# Side-chain replacements in a minibinder against a T9SS C-terminal target domain

This site on the T9SS C-terminal target domain-containing protein from Flavobacteriaceae mixes hydrophobic side chains with charged residues and exposed loop backbone. A binder has to cover the greasy parts without stranding polar groups away from water. Every structure and binding effect described here is a computational prediction, not a measurement.

Target: MKNYYLALLVFAFLGINQIQAQFCPPNAFATETKLIVVYDPGTLPCSQRPPTVTVESIVFTLISCSDEITVYNITPGSTLADPNNITVDFGDIICDYTGGSLSAAEFEKMFRSMLKVYPNPVSKGNSLNVELGINTNVKVKIYSVTGKEMLSTKAADLSKVSVDVSNLANGIYIAQIITDFGTINRKVIISN

Starting binder: SEPYIPPSEKIKIFTEFIEEDERKLKKAIKDGDPKKMLTHATLIVEVTIDLINAIKAYIAEQQ

A model of the two together, with the target as the first chain:
Amino acid sequence: MKNYYLALLVFAFLGINQIQAQFCPPNAFATETKLIVVYDPGTLPCSQRPPTVTVESIVFTLISCSDEITVYNITPGSTLADPNNITVDFGDIICDYTGGSLSAAEFEKMFRSMLKVYPNPVSKGNSLNVELGINTNVKVKIYSVTGKEMLSTKAADLSKVSVDVSNLANGIYIAQIITDFGTINRKVIISN
Amino acid sequence: SEPYIPPSEKIKIFTEFIEEDERKLKKAIKDGDPKKMLTHATLIVEVTIDLINAIKAYIAEQQ
């Protein structure tokens, strides 16, 4: 009797572990041109995530991957009919994401909270650092308050970008941070 | 053709900057940090001047 109960517990435990090899990612949502898929940290490495997925028979192609976030681009010229209620075909599994999932607005809020621009104020002897929290293609444009573009810096698939502000006069500037996930504006102060 | 931020977009951007400095001012008050209180209050004034200038430019475009 005791060995029978122990064997049943061991069998149930081993069976659960073997069956749970594949789950739907906890969240996914679409923007106009992108699908963002959110994973729990350490659950599926980027090398094992599908290079393409489909939604409404439209192909989305992987452009960026970090531990928690995979970003796909929509096939050019395509538009989702119902971006708020999507069924994502990952190949081996099909997953539904409806209203109440992480929305584009909630992702933008999360991404804004991870974004850091420092030091601020920045002196001419230092670089302005833009820390993104996840890897992305990024362009940083610095504008004067009159709207004139003063600087532009690009980086591919990085989570941190340094911008040389040594040639800018003291004052308030607009940092436009253009990423795969959208564009964010930050106030930058140059003070010597 | 080159990126130039139009007055309508600047109005949105400067409004966001003022809101950010207001939040930081409230935090500085809660933390009892008078140097940060002065810093963020001063930035609110400076960015408000920039906002006013953007609004004037926007109005001029409507005429």

The 63-residue binder meets the target with an N-terminal loop and two helices. Residues numbered above 63 always belong to the target. Each trial modifies the baseline, the best design so far.

## Ile5Arg + Ile13Val

Binder Ile5, in the loop, packs against target Tyr143 and Ile174 and forms a backbone hydrogen bond with Gly147. Ile13, in helix 1, touches Ile174 and Asn185. Think of this pair as a large downgrade to predicted binding. The variant has no reliable pose. A charge on a hydrophobic patch and a shortened packing residue could both hurt, but this trial cannot separate them.

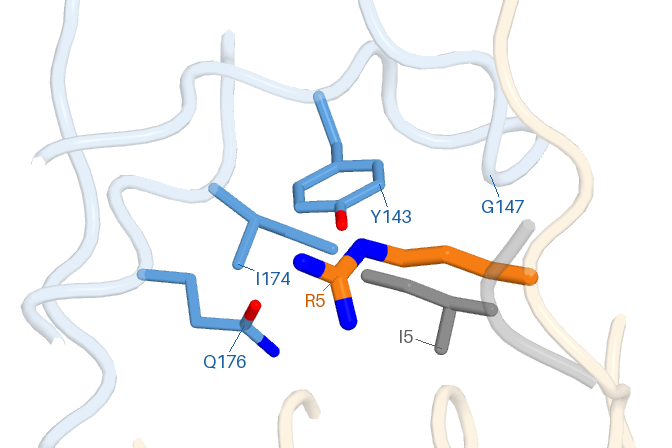
Ile5Arg overlaid on the earlier pose near Tyr143, Gly147, Ile174 and Gln176, with the old side chain gray, the new one orange and target residues blue. Only one of the repeated predictions is pictured each time, with dashes for its possible hydrogen bonds; the description keeps to bonds found in a majority of the models.

## Lys12Pro

Lys12, in helix 1, has no steady target contact. Built from the baseline, the Lys12Pro variant is predicted to be the stronger binder, and it becomes the new baseline. Proline makes no steady contact either, but binder Lys10 gains a hydrogen bond to the backbone of target Val145. Proline restricts backbone geometry and may reposition the start of the helix.

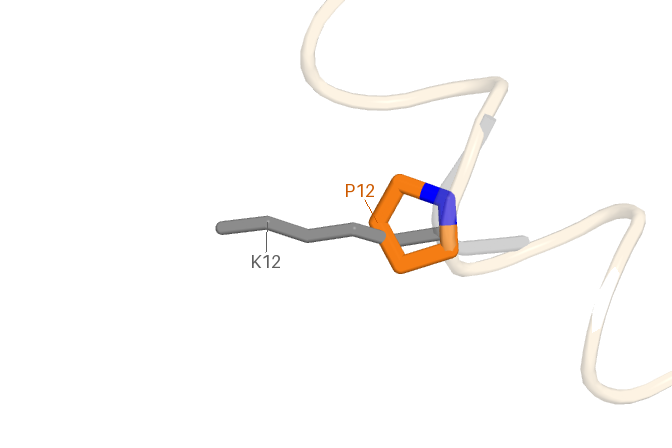
Lys12Pro, with no target residue close enough to draw.

## Phe14Tyr

Phe14, in helix 1, rests on target Val145 and Ile174. Introducing Phe14Tyr decreases predicted affinity. Tyrosine keeps Ile174 but loses Val145, and binder Lys10 stops packing against Thr146. The added hydroxyl probably fits poorly on this nonpolar surface.

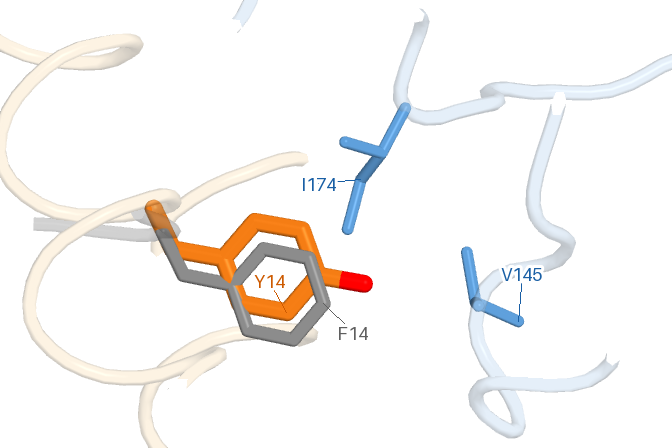
Phe14Tyr beside target Val145 and Ile174.

## Glu2Asp + Pro3Lys

In the binder's loop, Glu2 grazes target Lys148, while Pro3 packs against Glu149 and shares a backbone hydrogen bond with it. With these replacements, modelled binding gets better, and both join the baseline. Asp2 brushes Lys141, Tyr143 and Glu149, Lys3 retains only the backbone bond, and binder Tyr4 gains packing against Lys148. The loop may settle more comfortably, though neither replacement can be credited alone.

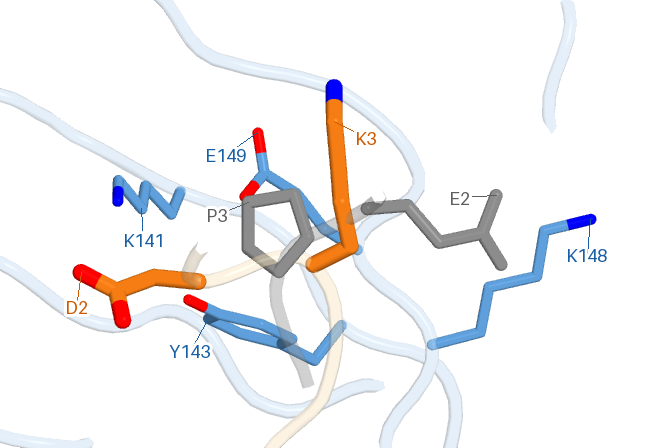
Glu2Asp + Pro3Lys near target Lys141, Tyr143, Lys148 and Glu149.

## Tyr4Phe

Loop residue Tyr4 lies against target Gly147 and Lys148. Predicted affinity for Tyr4Phe stays about the same, so the baseline keeps tyrosine. Phenylalanine makes the same contacts, suggesting that the hydroxyl contributes little.

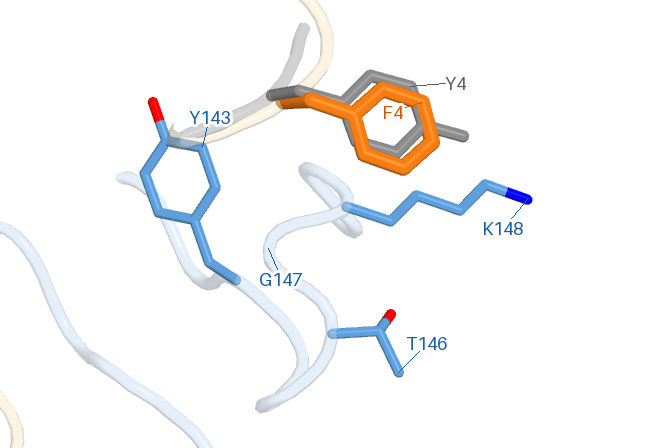
Tyr4Phe near target Tyr143, Thr146, Gly147 and Lys148.

## Ile13Met

Ile13 sits against target Ile174 and Asn185. Think of Ile13Met as a major downgrade to computed binding. Methionine touches the same residues, while binder Glu16 loses a salt bridge to Arg112. A longer, more flexible chain may seat the helix less well than branched isoleucine, but the contacts do not establish why the loss is so large.

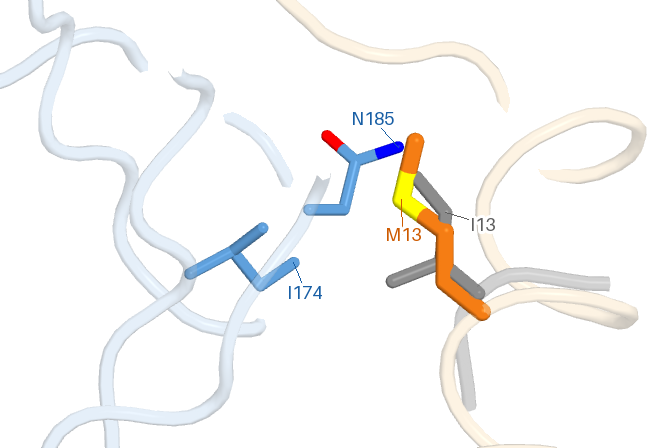
Ile13Met beside target Ile174 and Asn185.

## Ile13Met + Phe14Tyr

These helix 1 neighbors share target Ile174, with Ile13 also reaching Asn185 and Phe14 reaching Val145. The double variant is predicted to be a much weaker binder than the baseline. No dependable pose emerges. Each replacement is unfavorable alone, and neither appears to compensate for the other.

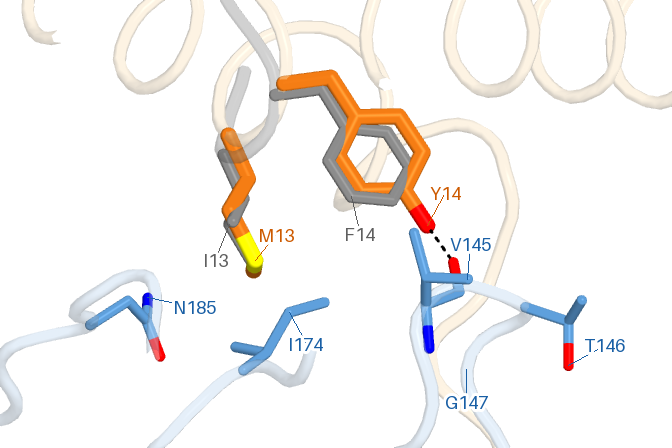
Ile13Met + Phe14Tyr near target Val145, Thr146, Gly147, Ile174 and Asn185.

## Glu16Gln

Glu16, in helix 1, forms a salt bridge with target Arg112. Introducing Glu16Gln leaves predicted affinity essentially unchanged, and glutamate stays. Glutamine instead hydrogen-bonds to the backbone of Asn185, and binder Val47 gains packing against Lys187. These contacts may offset the lost bridge, whose absence is therefore unlikely to explain the Ile13Met result alone.

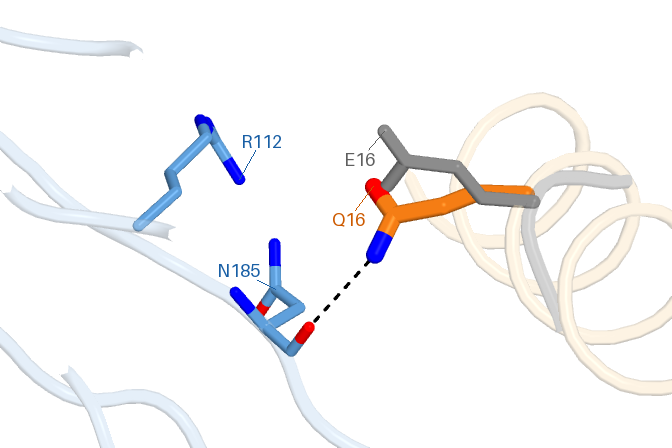
Glu16Gln with target Arg112 and Asn185.

## Phe17Tyr

Phe17, in helix 1, spreads over target Ile174, Asn185, Arg186 and Lys187. When it comes to Phe17Tyr, modelled binding gets far worse. The variant cannot be placed with confidence. The ring's enclosure may offer a hydroxyl neither room nor a partner.

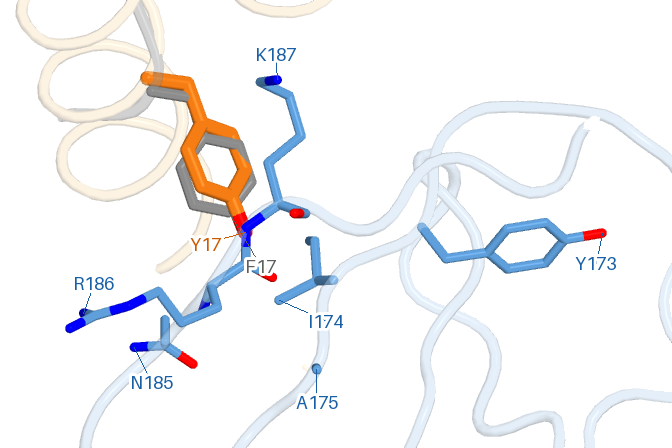
Phe17Tyr overlaid on the earlier pose among target Ile174, Asn185, Arg186 and Lys187.

## Phe14Tyr with Asp2 and Lys3 in place

Phe14 still packs against target Val145 and Ile174 in the current baseline. Predicted affinity for Phe14Tyr goes down sharply. Tyrosine keeps Ile174 and now hydrogen-bonds to the backbone of Val145, but again loses its packing there. The bond apparently does not repay the lost packing and the cost of removing water from the hydroxyl.

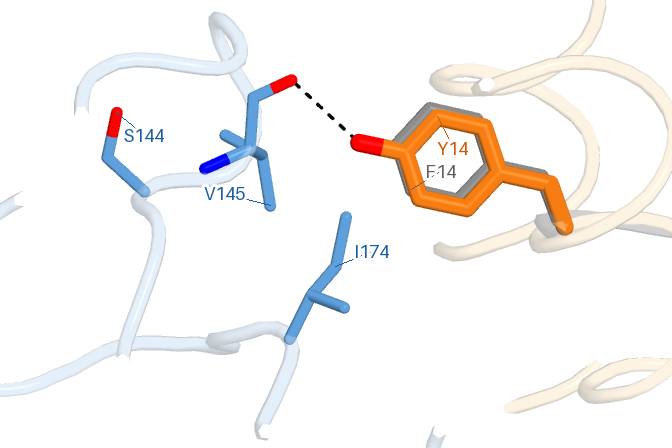
Phe14Tyr near target Ser144, Val145 and Ile174.

## Asp50Asn

Asp50, in helix 2, leans on target Val145. Think of Asp50Asn as a neutral replacement for predicted binding; it is not carried forward. The similarly sized asparagine keeps that contact, so the charge seems dispensable. Elsewhere, binder Glu46 gains packing with Ile172, and Lys3 gains it with Glu149 while approaching the like-charged Lys141.

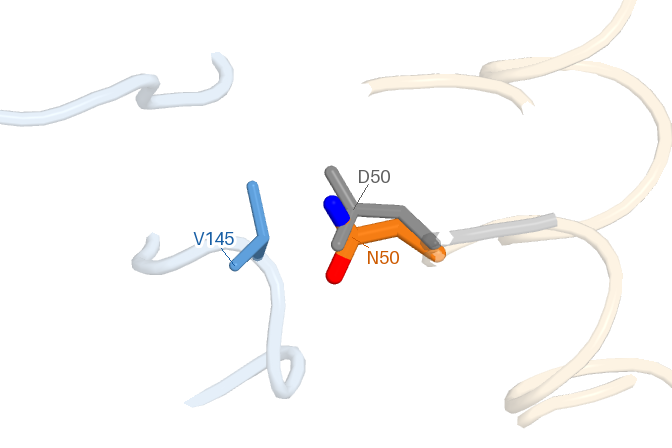
Asp50Asn beside target Val145.

## Ile5Glu

Ile5 holds the loop against target Tyr143 and Ile174, with its backbone bonded to Gly147. Made from the baseline, Ile5Glu is expected to be a far weaker binder. It yields no trustworthy pose. This single replacement suggests that the patch needs a nonpolar partner, which also fits the earlier result involving arginine.

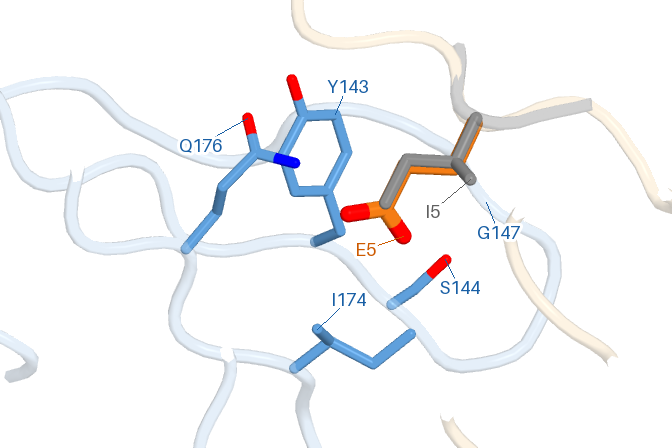
Ile5Glu overlaid on the earlier pose near target Tyr143, Gly147, Ile174 and Gln176.

## Lys10Leu

Lys10, in helix 1, hydrogen-bonds to the backbone of target Val145 and Thr146 and packs against Thr146. Introducing Lys10Leu increases predicted affinity, and the variant becomes the baseline. Leucine gives up those interactions and rests on Gly147, while binder Val47 gains packing against Lys187. Glycine leaves the target backbone open to close approach, and covering it with leucine may cost less than desolvating and immobilizing a lysine.

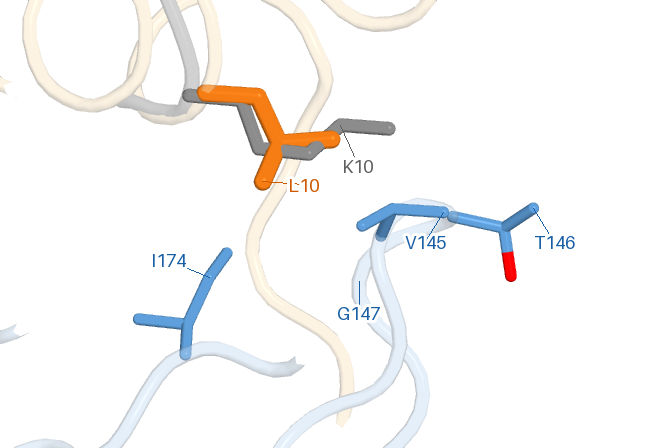
Lys10Leu near target Val145, Thr146, Gly147 and Ile174.

## Phe17Gln

Phe17 covers target Ile174 and the stretch from Asn185 to Lys187. With Phe17Gln, computed binding gets much worse. No convincing pose remains. As with tyrosine, a polar group probably suits this position poorly, and glutamine also sacrifices the ring's broad surface.

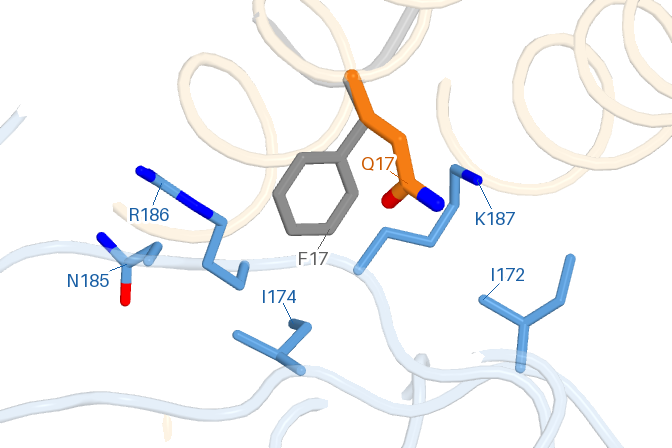
Phe17Gln overlaid on the earlier pose near target Ile172, Ile174, Asn185, Arg186 and Lys187.

## Pro34Leu

Pro34, in helix 2, makes no lasting target contact. Predicted affinity for Pro34Leu stays about level, and proline is kept. Leucine does not engage the target either, which likely explains the indifference.

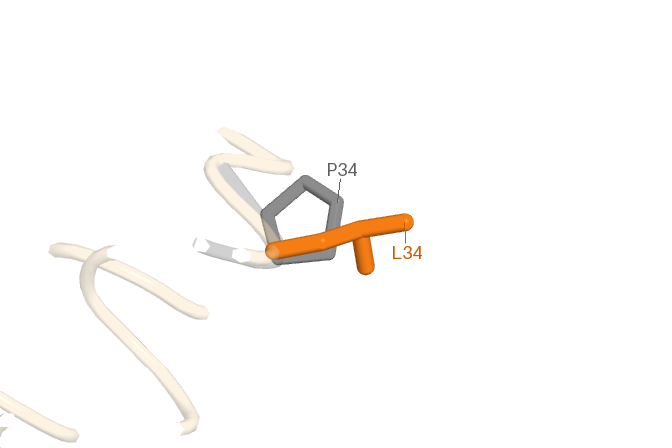
Pro34Leu, with no target residue near enough to show.

## Phe17Leu + Asp50Ser

Phe17 contacts target Ile174, Asn185, Arg186 and Lys187, and Asp50 contacts Val145. Think of this pair as a downgrade to modelled binding. Leucine loses Ile174 but keeps the rest, and serine only grazes Val145. The binder gains a salt bridge from Glu20 to Arg186, plus packing of Leu43 on Lys187 and Glu46 on Ile172. These apparently fail to offset the thinner hydrophobic coverage, although the loss cannot be assigned to either replacement.

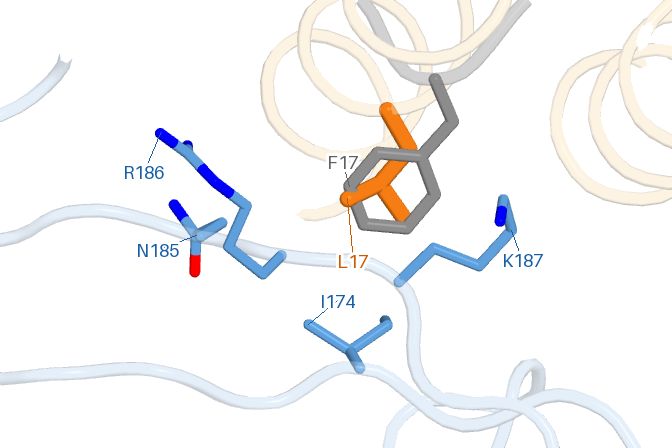
Phe17Leu with target Ile174, Asn185, Arg186 and Lys187.

## Thr15Ile + Ile44Val

Neither Thr15 in helix 1 nor Ile44 in helix 2 touches the target steadily. The variant is predicted to be neither stronger nor weaker than the baseline, and it is set aside. Both new side chains also lack steady contacts, so they probably leave the binding face intact.

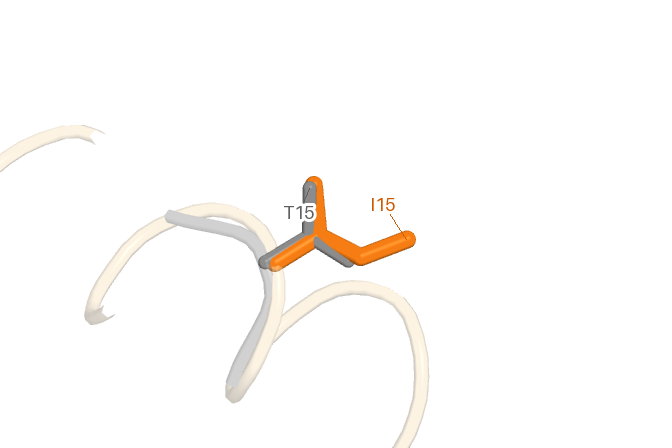
Thr15Ile, with no target residue within drawing range.

## What this target wants from a binder

The best design carries Glu2Asp + Pro3Lys + Lys10Leu + Lys12Pro. Its modelled interface is confident, and its predicted binding is far better than that of the start.

Final binder: SDKYIPPSELIPIFTEFIEEDERKLKKAIKDGDPKKMLTHATLIVEVTIDLINAIKAYIAEQQ

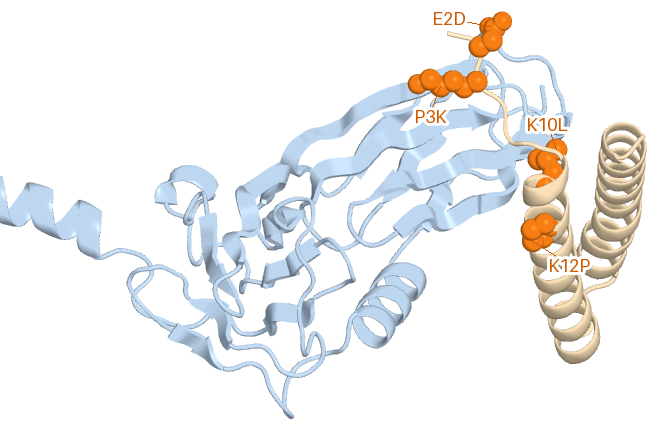
The final complex, with the target pale blue, the binder pale orange and side chains that differ from the start as orange spheres.

The predictions favor a nonpolar cluster around target Ile174: isoleucine at binder positions 5 and 13, and phenylalanine at 14 and 17. Along the target's loop, they favor leucine at 10 against Gly147 and accept either tyrosine or phenylalanine at 4. The binder's loop is also held by backbone hydrogen bonds from positions 3 and 5 to Glu149 and Gly147. Proline at 12 and the Asp2 and Lys3 pair are favored for less certain reasons.

Around this core, Glu16 and Asp50 tolerate their neutral amides. The Asp21 salt bridge to target Lys187 and the packing of Leu43 on Ile189 and Val47 on Lys187 are present but untested by replacement. The predictions argue against charge at 5, methionine at 13, a ring hydroxyl at 14 or 17, and glutamine at 17. Here they favor close nonpolar fit over an added hydrogen bond.